Target, a bacterial antibiotic biosynthesis monooxygenase: MYATVRRYDGVTDPREAGRRVQEGFVPIISAVPGVVAYYWIDAGNGVMMSTSVFESRDGAEESNRRAAAWVSDNLASLLPNPPQITAGEVVAHRAA

Starting antibody Fv: VH: QVQLQESGPGLVKPSETLSLTCTVSGFSAKDSFVHWVRQAPGKGLEWLGVIFVYPPPKYNTPFTSRLTISVDTSKNQFSLKLSSVTAADTAVYYCARGGGSGLQHWGQGTLVTVSS VL: EIVLTQSPDFQSVTPKEKVTITCRASQSIYKGLHWYQQKPDQSPKLLIKHASTLLSGIPSRFSGSGSGTDFTLTINSLEAEDAATYYCQQSYDKPLTFGQGTKLEIK

Computed backbone of the complex, before any changes:
């Protein structure tokens, strides 16, 4: 499994960003083969993060391409700074 | 290096369908949102809609019943069809790449005249 | 739908003067406003994104300011080549909308 974390600073309206992600992007990432999980997180103080988990790196890379395009078109006015991206192999996990 | 170019017939009869193609290079059609914008002679800019390979296209409200935007990723092409045209649809039609940070790359535009 | 109202519709200006064009949004769009220049028989050219960020290759005499509902494009020391129609455009929400345009002419 492969996980990607994208961290955004300076977010001006986290609730609206979250609403758009739920309605517009969640369907897009859910259609990527091998998706395991996706979370959009309000960390407070203008910080938001997404965490995605895929069965393979190929799915994670496709997800990153879709996210980059979608965020650029739909969230640019709410996400003034580019994300800090950290990704890697999942070496431990548990789902409830 | 990013280029977009509109093509199609310059003259369309009233009640027929206007059909345009936008051919792109310097980026892959599957990786970008592409917008269509038109400008009637001597008038302002009017946004028609946007497409990405996912999800379905989004159209400006007045056009929802007449407008179809599509993409063919194998040809790096976008298409626009506007049905039941009238003289009011006479305009220069543009395709443009970008979106949330502005439309940075525009085609040269193609004039479509609707006339008997 | 978000309406953008530009002011003035038309302005005749003398070279080297400062020009100010305003754009007012019908609701807050944060900094989701962009400015374009369009010369006759040309495609629009993006000058400024996100209210104040000047695109590469655009002369420094152009600047933008504002957030929320009130935005301004400023041309410091107008050049003859700046005679054009200027549009504001918002990308905060769909449908994307443009202001009605401001035509600048040289006296």
């Amino acid at each position: 499994m492969y996980a990607t974390v994208r961290r955004y600073d300076g977010v001006t309206d986290p609730r609206e960003a979250g609403r758009r992600v739920q309605e517009g992007f969640v369907p897009i990432i859910s259609a990527v083969p091998g998706v395991v999980a996706y979370y959009w997180i309000d960390a407070g103080n203008g910080v938001m993060m997404s965490t995605s988990v895929f069965e393979s790196r190929d799915g994670a890379e496709e997800s990153n391409r879709r996210a980059a395009a979608w965020v650029s078109d739909n969230l640019a006015s709410l996400l003034p700074n580019p994300p800090q991206i950290t990704a890697g192999e999942v070496v431990a996990h548990r789902a409830a | 290096q990013v280029q977009l170019q509109e093509s199609g017939p310059g003259l369309v009869k009233p009640s027929e369908t206007l059909s345009l193609t936008c051919t792109v290079s310097g980026f892959s059609a599957k990786d970008s949102f592409v917008h269509w914008v038109r400008q009637a002679p001597g008038k302002g800019l009017e946004w028609l809609g946007v497409i990405f390979v996912y999800p379905p296209p989004k159209y400006n409200t007045p056009f929802t019943s007449r407008l179809t935007i599509s993409v063919d990723t194998s040809k790096n092409q976008f298409s626009l069809k506007l049905s039941s045209v009238t003289a009011a649809d006479t305009a220069v039609y543009y395709c443009a790449r970008g979106g949330g940070s502005g439309l940075q790359h525009w085609g040269q535009g193609t004039l479509v005249t609707v006339s008997s | 739908e978000i309406v953008l109202t530009q002011s003035p519709d038309f302005q005749s200006v003398t070279p080297k003067e400062k020009v100010t064009i305003t754009c007012r949004a019908s609701q807050s769009i944060y900094k989701g406003l962009h400015w374009y220049q369009q010369k006759p028989d040309q495609s629009p050219k993006l000058l400024i994104k996100h209210a104040s960020t000047l695109l590469s290759g655009i002369p420094s005499r152009f600047s933008g300011s504002g957030s929320g509902t009130d935005f301004t494009l400023t041309i410091n020391s107008l050049e003859a080549e700046d005679a054009a129609t200027y549009y504001c455009q918002q990308s905060y929400d769909k449908p994307l909308t443009f202001g009605q345009g401001t035509k600048l002419e040289i006296k």

The site was mostly helical, taking in target R20, I28 and a stretch from E62 to N74, with loop residues T12, D13 and A76 to L78 alongside. Numbering is sequential along each chain. Every structure and binding outcome described here was computed rather than measured.

## Variant 1

Heavy-chain G99Y was strongly disfavored by the calculation. This CDR-H3 glycine had only grazed target S72 and D73, and with tyrosine no reliable binding pose emerged. There was probably too little room for a ring.

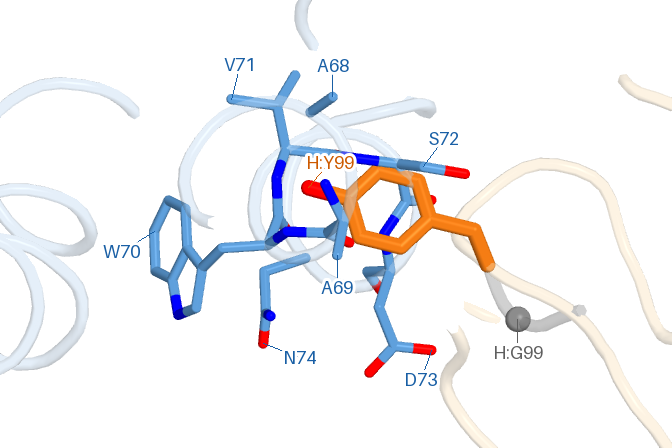
Heavy-chain G99Y laid onto the earlier pose, with the old residue gray, the new one orange, and target residues including S72 and D73 blue. Dashes in these pictures mark polar contacts in a single prediction; the text follows the consensus of the predictions, so the two can differ.

## Variant 2

Light-chain Y92S greatly reduced predicted binding. The CDR-L3 tyrosine had rested against target L78 and made a backbone hydrogen bond to target R20. Serine could in principle keep that bond, so the failure to find a dependable pose suggested that the ring mattered.

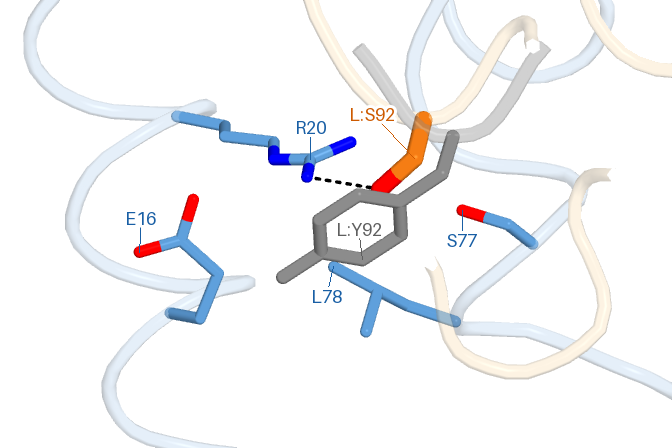
Light-chain Y92S near target R20 and L78.

## Variant 3

With heavy-chain F33K, predicted binding fell sharply. The CDR-H1 phenylalanine had lain across target A69, W70 and D73, whereas the variant could not be placed with confidence. A flexible, charged lysine was probably a poor substitute for a flat ring on this helix face.

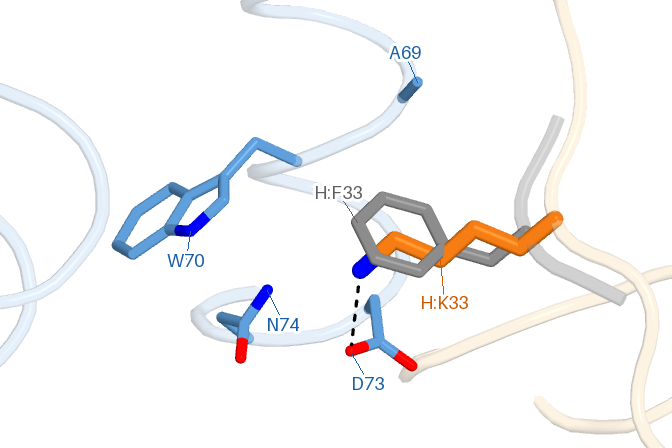
Heavy-chain F33K beside target A69, W70 and D73.

## Variant 4

Heavy-chain V50W+G99E with light-chain Y30F was heavily disfavored by the calculation, and its pose was uncertain. Both heavy-chain positions had brushed target D73, where tryptophan may have been too bulky and glutamate repelled. Light-chain Y30 had touched target T12 and hydrogen-bonded to target D13, and phenylalanine lacks its hydroxyl. These effects could not be separated.

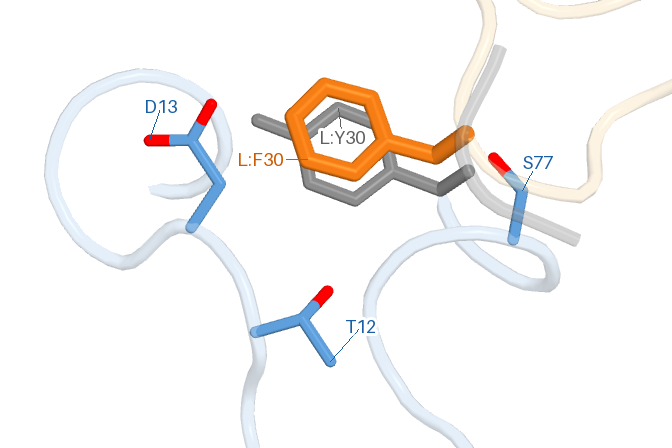
Light-chain Y30F near target T12 and D13.

## Variant 5

Heavy-chain K30E+H35R+G100A left predicted binding much reduced. Before the changes, heavy-chain K30 sat near the like charge of target R65, heavy-chain H35 hydrogen-bonded to target D73, and heavy-chain G100 bonded backbone to backbone with target S72. No convincing complex remained. Any relief of repulsion may have been outweighed by crowding along the helix.

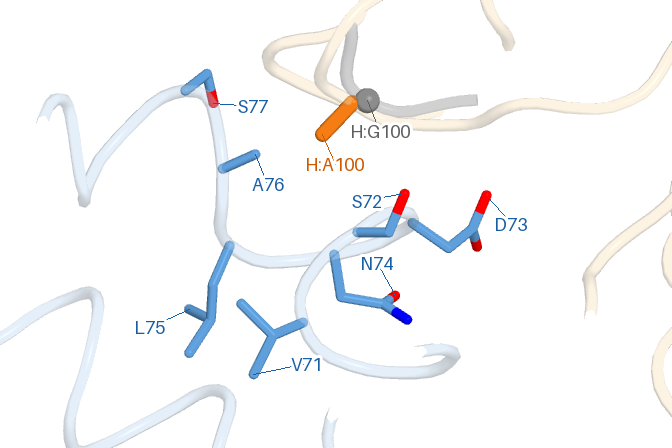
Heavy-chain G100A beside target S72, D73 and A76.

## Variant 6

The calculation strongly disfavored heavy-chain F52D+P55M+G100R. The original residues had met target A69, I28 and S72, respectively, and their replacements gave no trustworthy pose. A charge against nonpolar target A69 and a long arginine in place of glycine were both plausible causes.

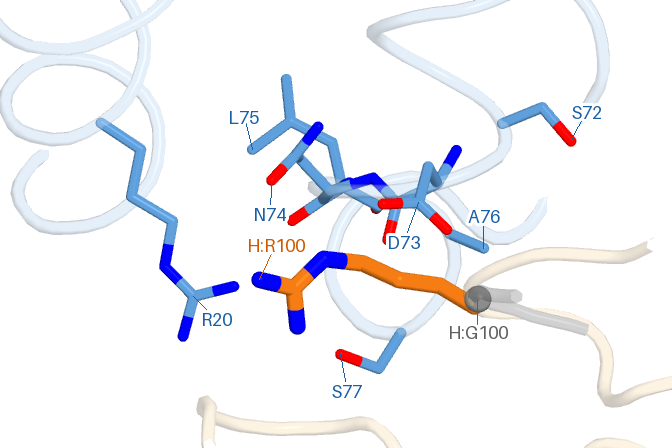
Heavy-chain G100R laid onto the earlier pose, near target S72, D73 and A76.

## Variant 7

Heavy-chain F52Y improved predicted binding. This CDR-H2 ring lay against target A69 both before and after, so the contacts did not explain the benefit of the added hydroxyl. The change was carried into the working design.

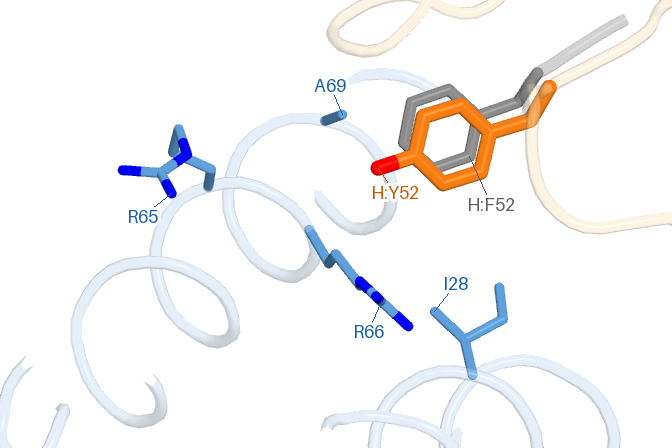
Heavy-chain F52Y near target I28 and A69.

## Variant 8

Heavy-chain P55A+Q104E with light-chain Y30R was strongly favored by the calculation. In the working design, the CDR-L1 tyrosine had leaned on target T12 and L78. Arginine kept the latter contact and formed a salt bridge with target D13, its long stem and positive tip suiting a leucine next to an acid.

Heavy-chain P55 had by now lost steady contact with the target, whereas alanine settled against target I28. Heavy-chain position 104 made no lasting contact in either form, and heavy-chain Y54 lost a hydrogen bond to target E62. No single change could be credited, and all three joined the working design.

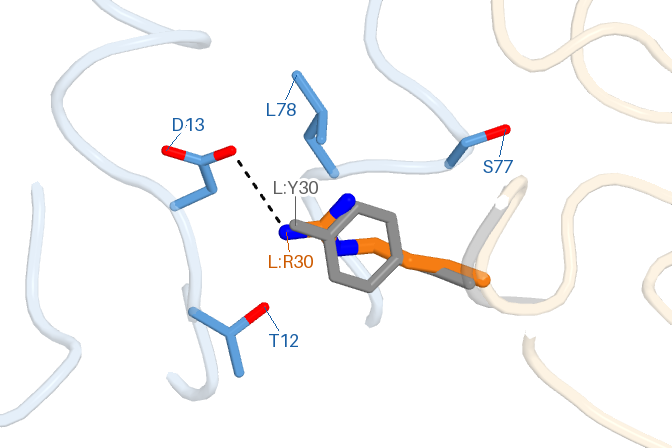
Light-chain Y30R near target T12, D13 and L78.

## Variant 9

Heavy-chain Y52Q+G100L with light-chain D93Y greatly reduced predicted binding and left the pose unresolved. Heavy-chain Y52 had spanned target I28 and A69, a nonpolar patch that glutamine would probably cover less well. Heavy-chain G100 had skimmed target S72, D73 and A76, and light-chain D93 had just reached target R20, so added bulk at either position may also have hurt.

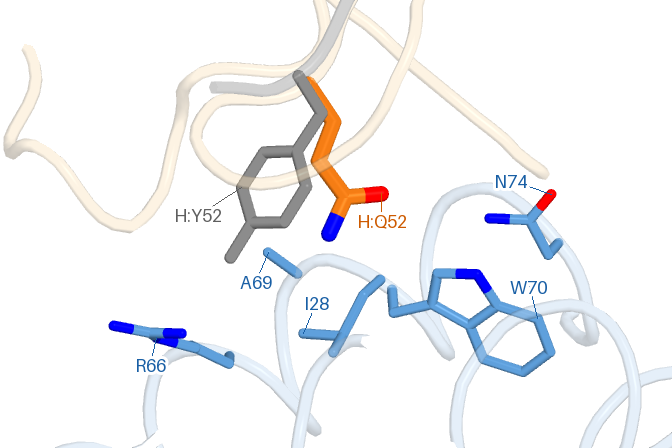
Heavy-chain Y52Q laid onto the earlier pose, near target I28 and A69.

## Variant 10

For heavy-chain G99T+G100A with light-chain Y92N, predicted binding was reduced. The glycines had made only glancing contacts; threonine now grazed target S72, and alanine made a backbone hydrogen bond to it. Asparagine kept the backbone bond to target R20 but traded packing against target L78 for contact and a hydrogen bond with target S77.

Elsewhere, light-chain K94 gained a bond to the backbone of target D73, light-chain H50 left target A76, and light-chain R30 approached the like charge of target R20. The new hydrogen bonds apparently did not make up for the lost packing and added repulsion.

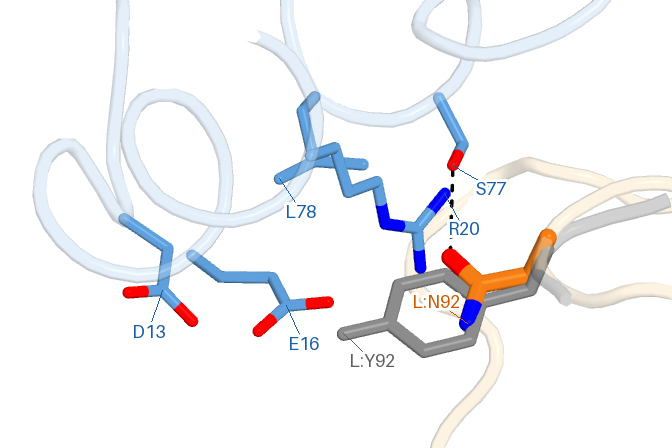
Light-chain Y92N near target R20, S77 and L78.

## Variant 11

Light-chain R30S left predicted binding essentially unchanged. Serine gave up the salt bridge to target D13 and the contact with target L78, and only brushed target S77. This suggested that the salt bridge was not the main source of the gain in variant 8. The working design kept arginine.

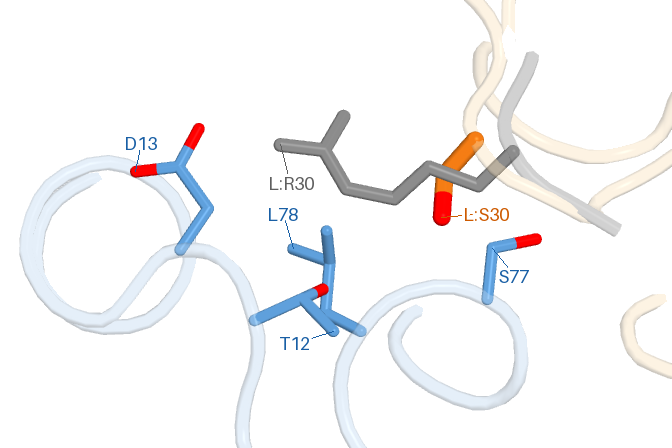
Light-chain R30S near target D13, S77 and L78.

## Variant 12

Light-chain K94Y was strongly disfavored by the calculation. The CDR-L3 lysine had formed a salt bridge with target D73 and a hydrogen bond with target N74, and with tyrosine the antibody found no reliable placement. A neutral ring probably could not replace that charge pairing.

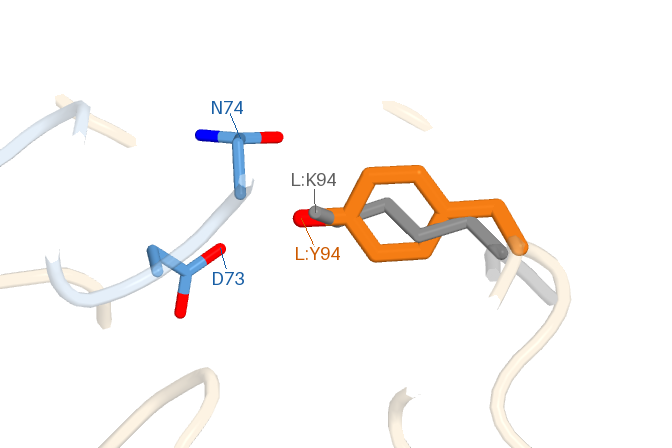
Light-chain K94Y laid onto the earlier pose, beside target D73 and N74.

## Variant 13

Heavy-chain K30E+A55V with light-chain R30Y reduced predicted binding. Glutamate removed the like-charge pairing with target R65 but found no steady partner. Tyrosine replaced the salt bridge to target D13 with a hydrogen bond and lay against target T12 and L78, while heavy-chain G100 regained its backbone bond to target S72. Valine still touched target I28, but heavy-chain Y52 no longer did. The branched side chain may have displaced that ring, though its effect was not isolated.

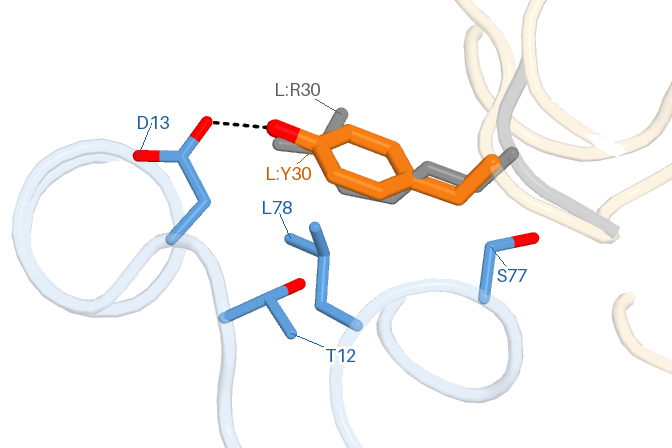
Light-chain R30Y near target T12, D13 and L78.

## Variant 14

With heavy-chain Y52D+G99K and light-chain Y92M, predicted binding dropped steeply, and no credible pose was found. The changes removed one ring from target I28 and A69 and another from target L78. Lysine might have paired with target D73, which the glycine had grazed, but may simply have crowded the helix.

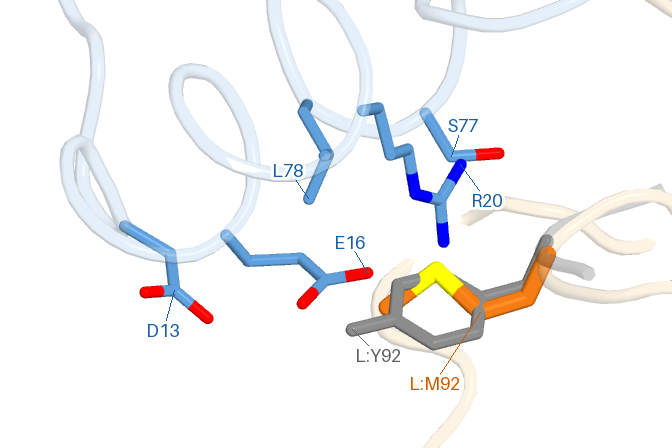
Light-chain Y92M laid onto the earlier pose, near target R20 and L78.

## Variant 15

Heavy-chain A55F was heavily disfavored by the calculation. Phenylalanine kept alanine's contact with target I28 and also reached target G24, but the pose shifted. Heavy-chain Y52 came away from target I28, and light-chain R30 from target L78. The larger group seemed to gain its local contact at the expense of the overall fit.

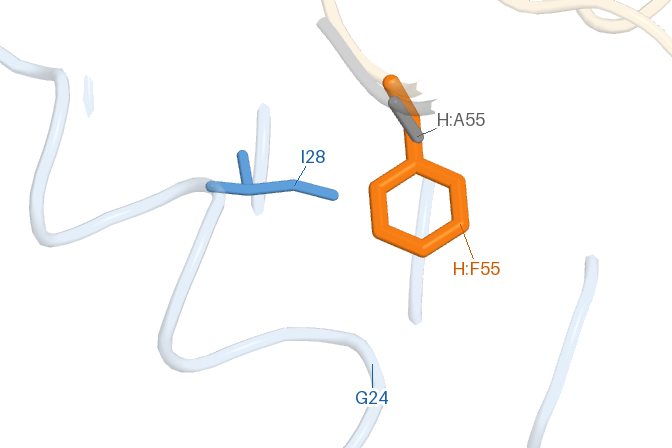
Heavy-chain A55F beside target G24 and I28.

## Final design

The best design overall was variant 8, which carried heavy-chain F52Y+P55A+Q104E and light-chain Y30R. Its interface was modelled with confidence, and its predicted binding was greatly improved over the start.

Final sequence: VH: QVQLQESGPGLVKPSETLSLTCTVSGFSAKDSFVHWVRQAPGKGLEWLGVIYVYAPPKYNTPFTSRLTISVDTSKNQFSLKLSSVTAADTAVYYCARGGGSGLEHWGQGTLVTVSS VL: EIVLTQSPDFQSVTPKEKVTITCRASQSIRKGLHWYQQKPDQSPKLLIKHASTLLSGIPSRFSGSGSGTDFTLTINSLEAEDAATYYCQQSYDKPLTFGQGTKLEIK

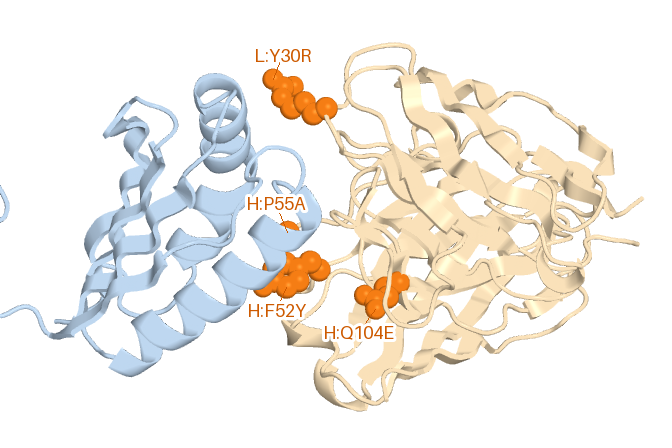
The whole final complex, with the target pale blue, the binder pale orange, and side chains that differ from the start as orange spheres.

## What the predictions favored

The predictions favored aromatic rings on the target's nonpolar patches: heavy-chain F33 on target A69 and W70, heavy-chain Y52 across target I28 and A69, and light-chain Y92 on target L78. They also favored a positive partner for target D73 in light-chain K94, accompanied by a hydrogen bond from heavy-chain H35, which was never changed alone. Light-chain position 30 was more forgiving, accepting arginine or serine about equally.

Small residues were preferred close to the helices, with alanine at heavy-chain 55 and glycine at heavy-chain 99 and 100, although position 100 was only varied alongside other changes. The calculations argued against adding bulk at these positions, replacing the three rings with polar or charged side chains, or giving up the lysine at target D73.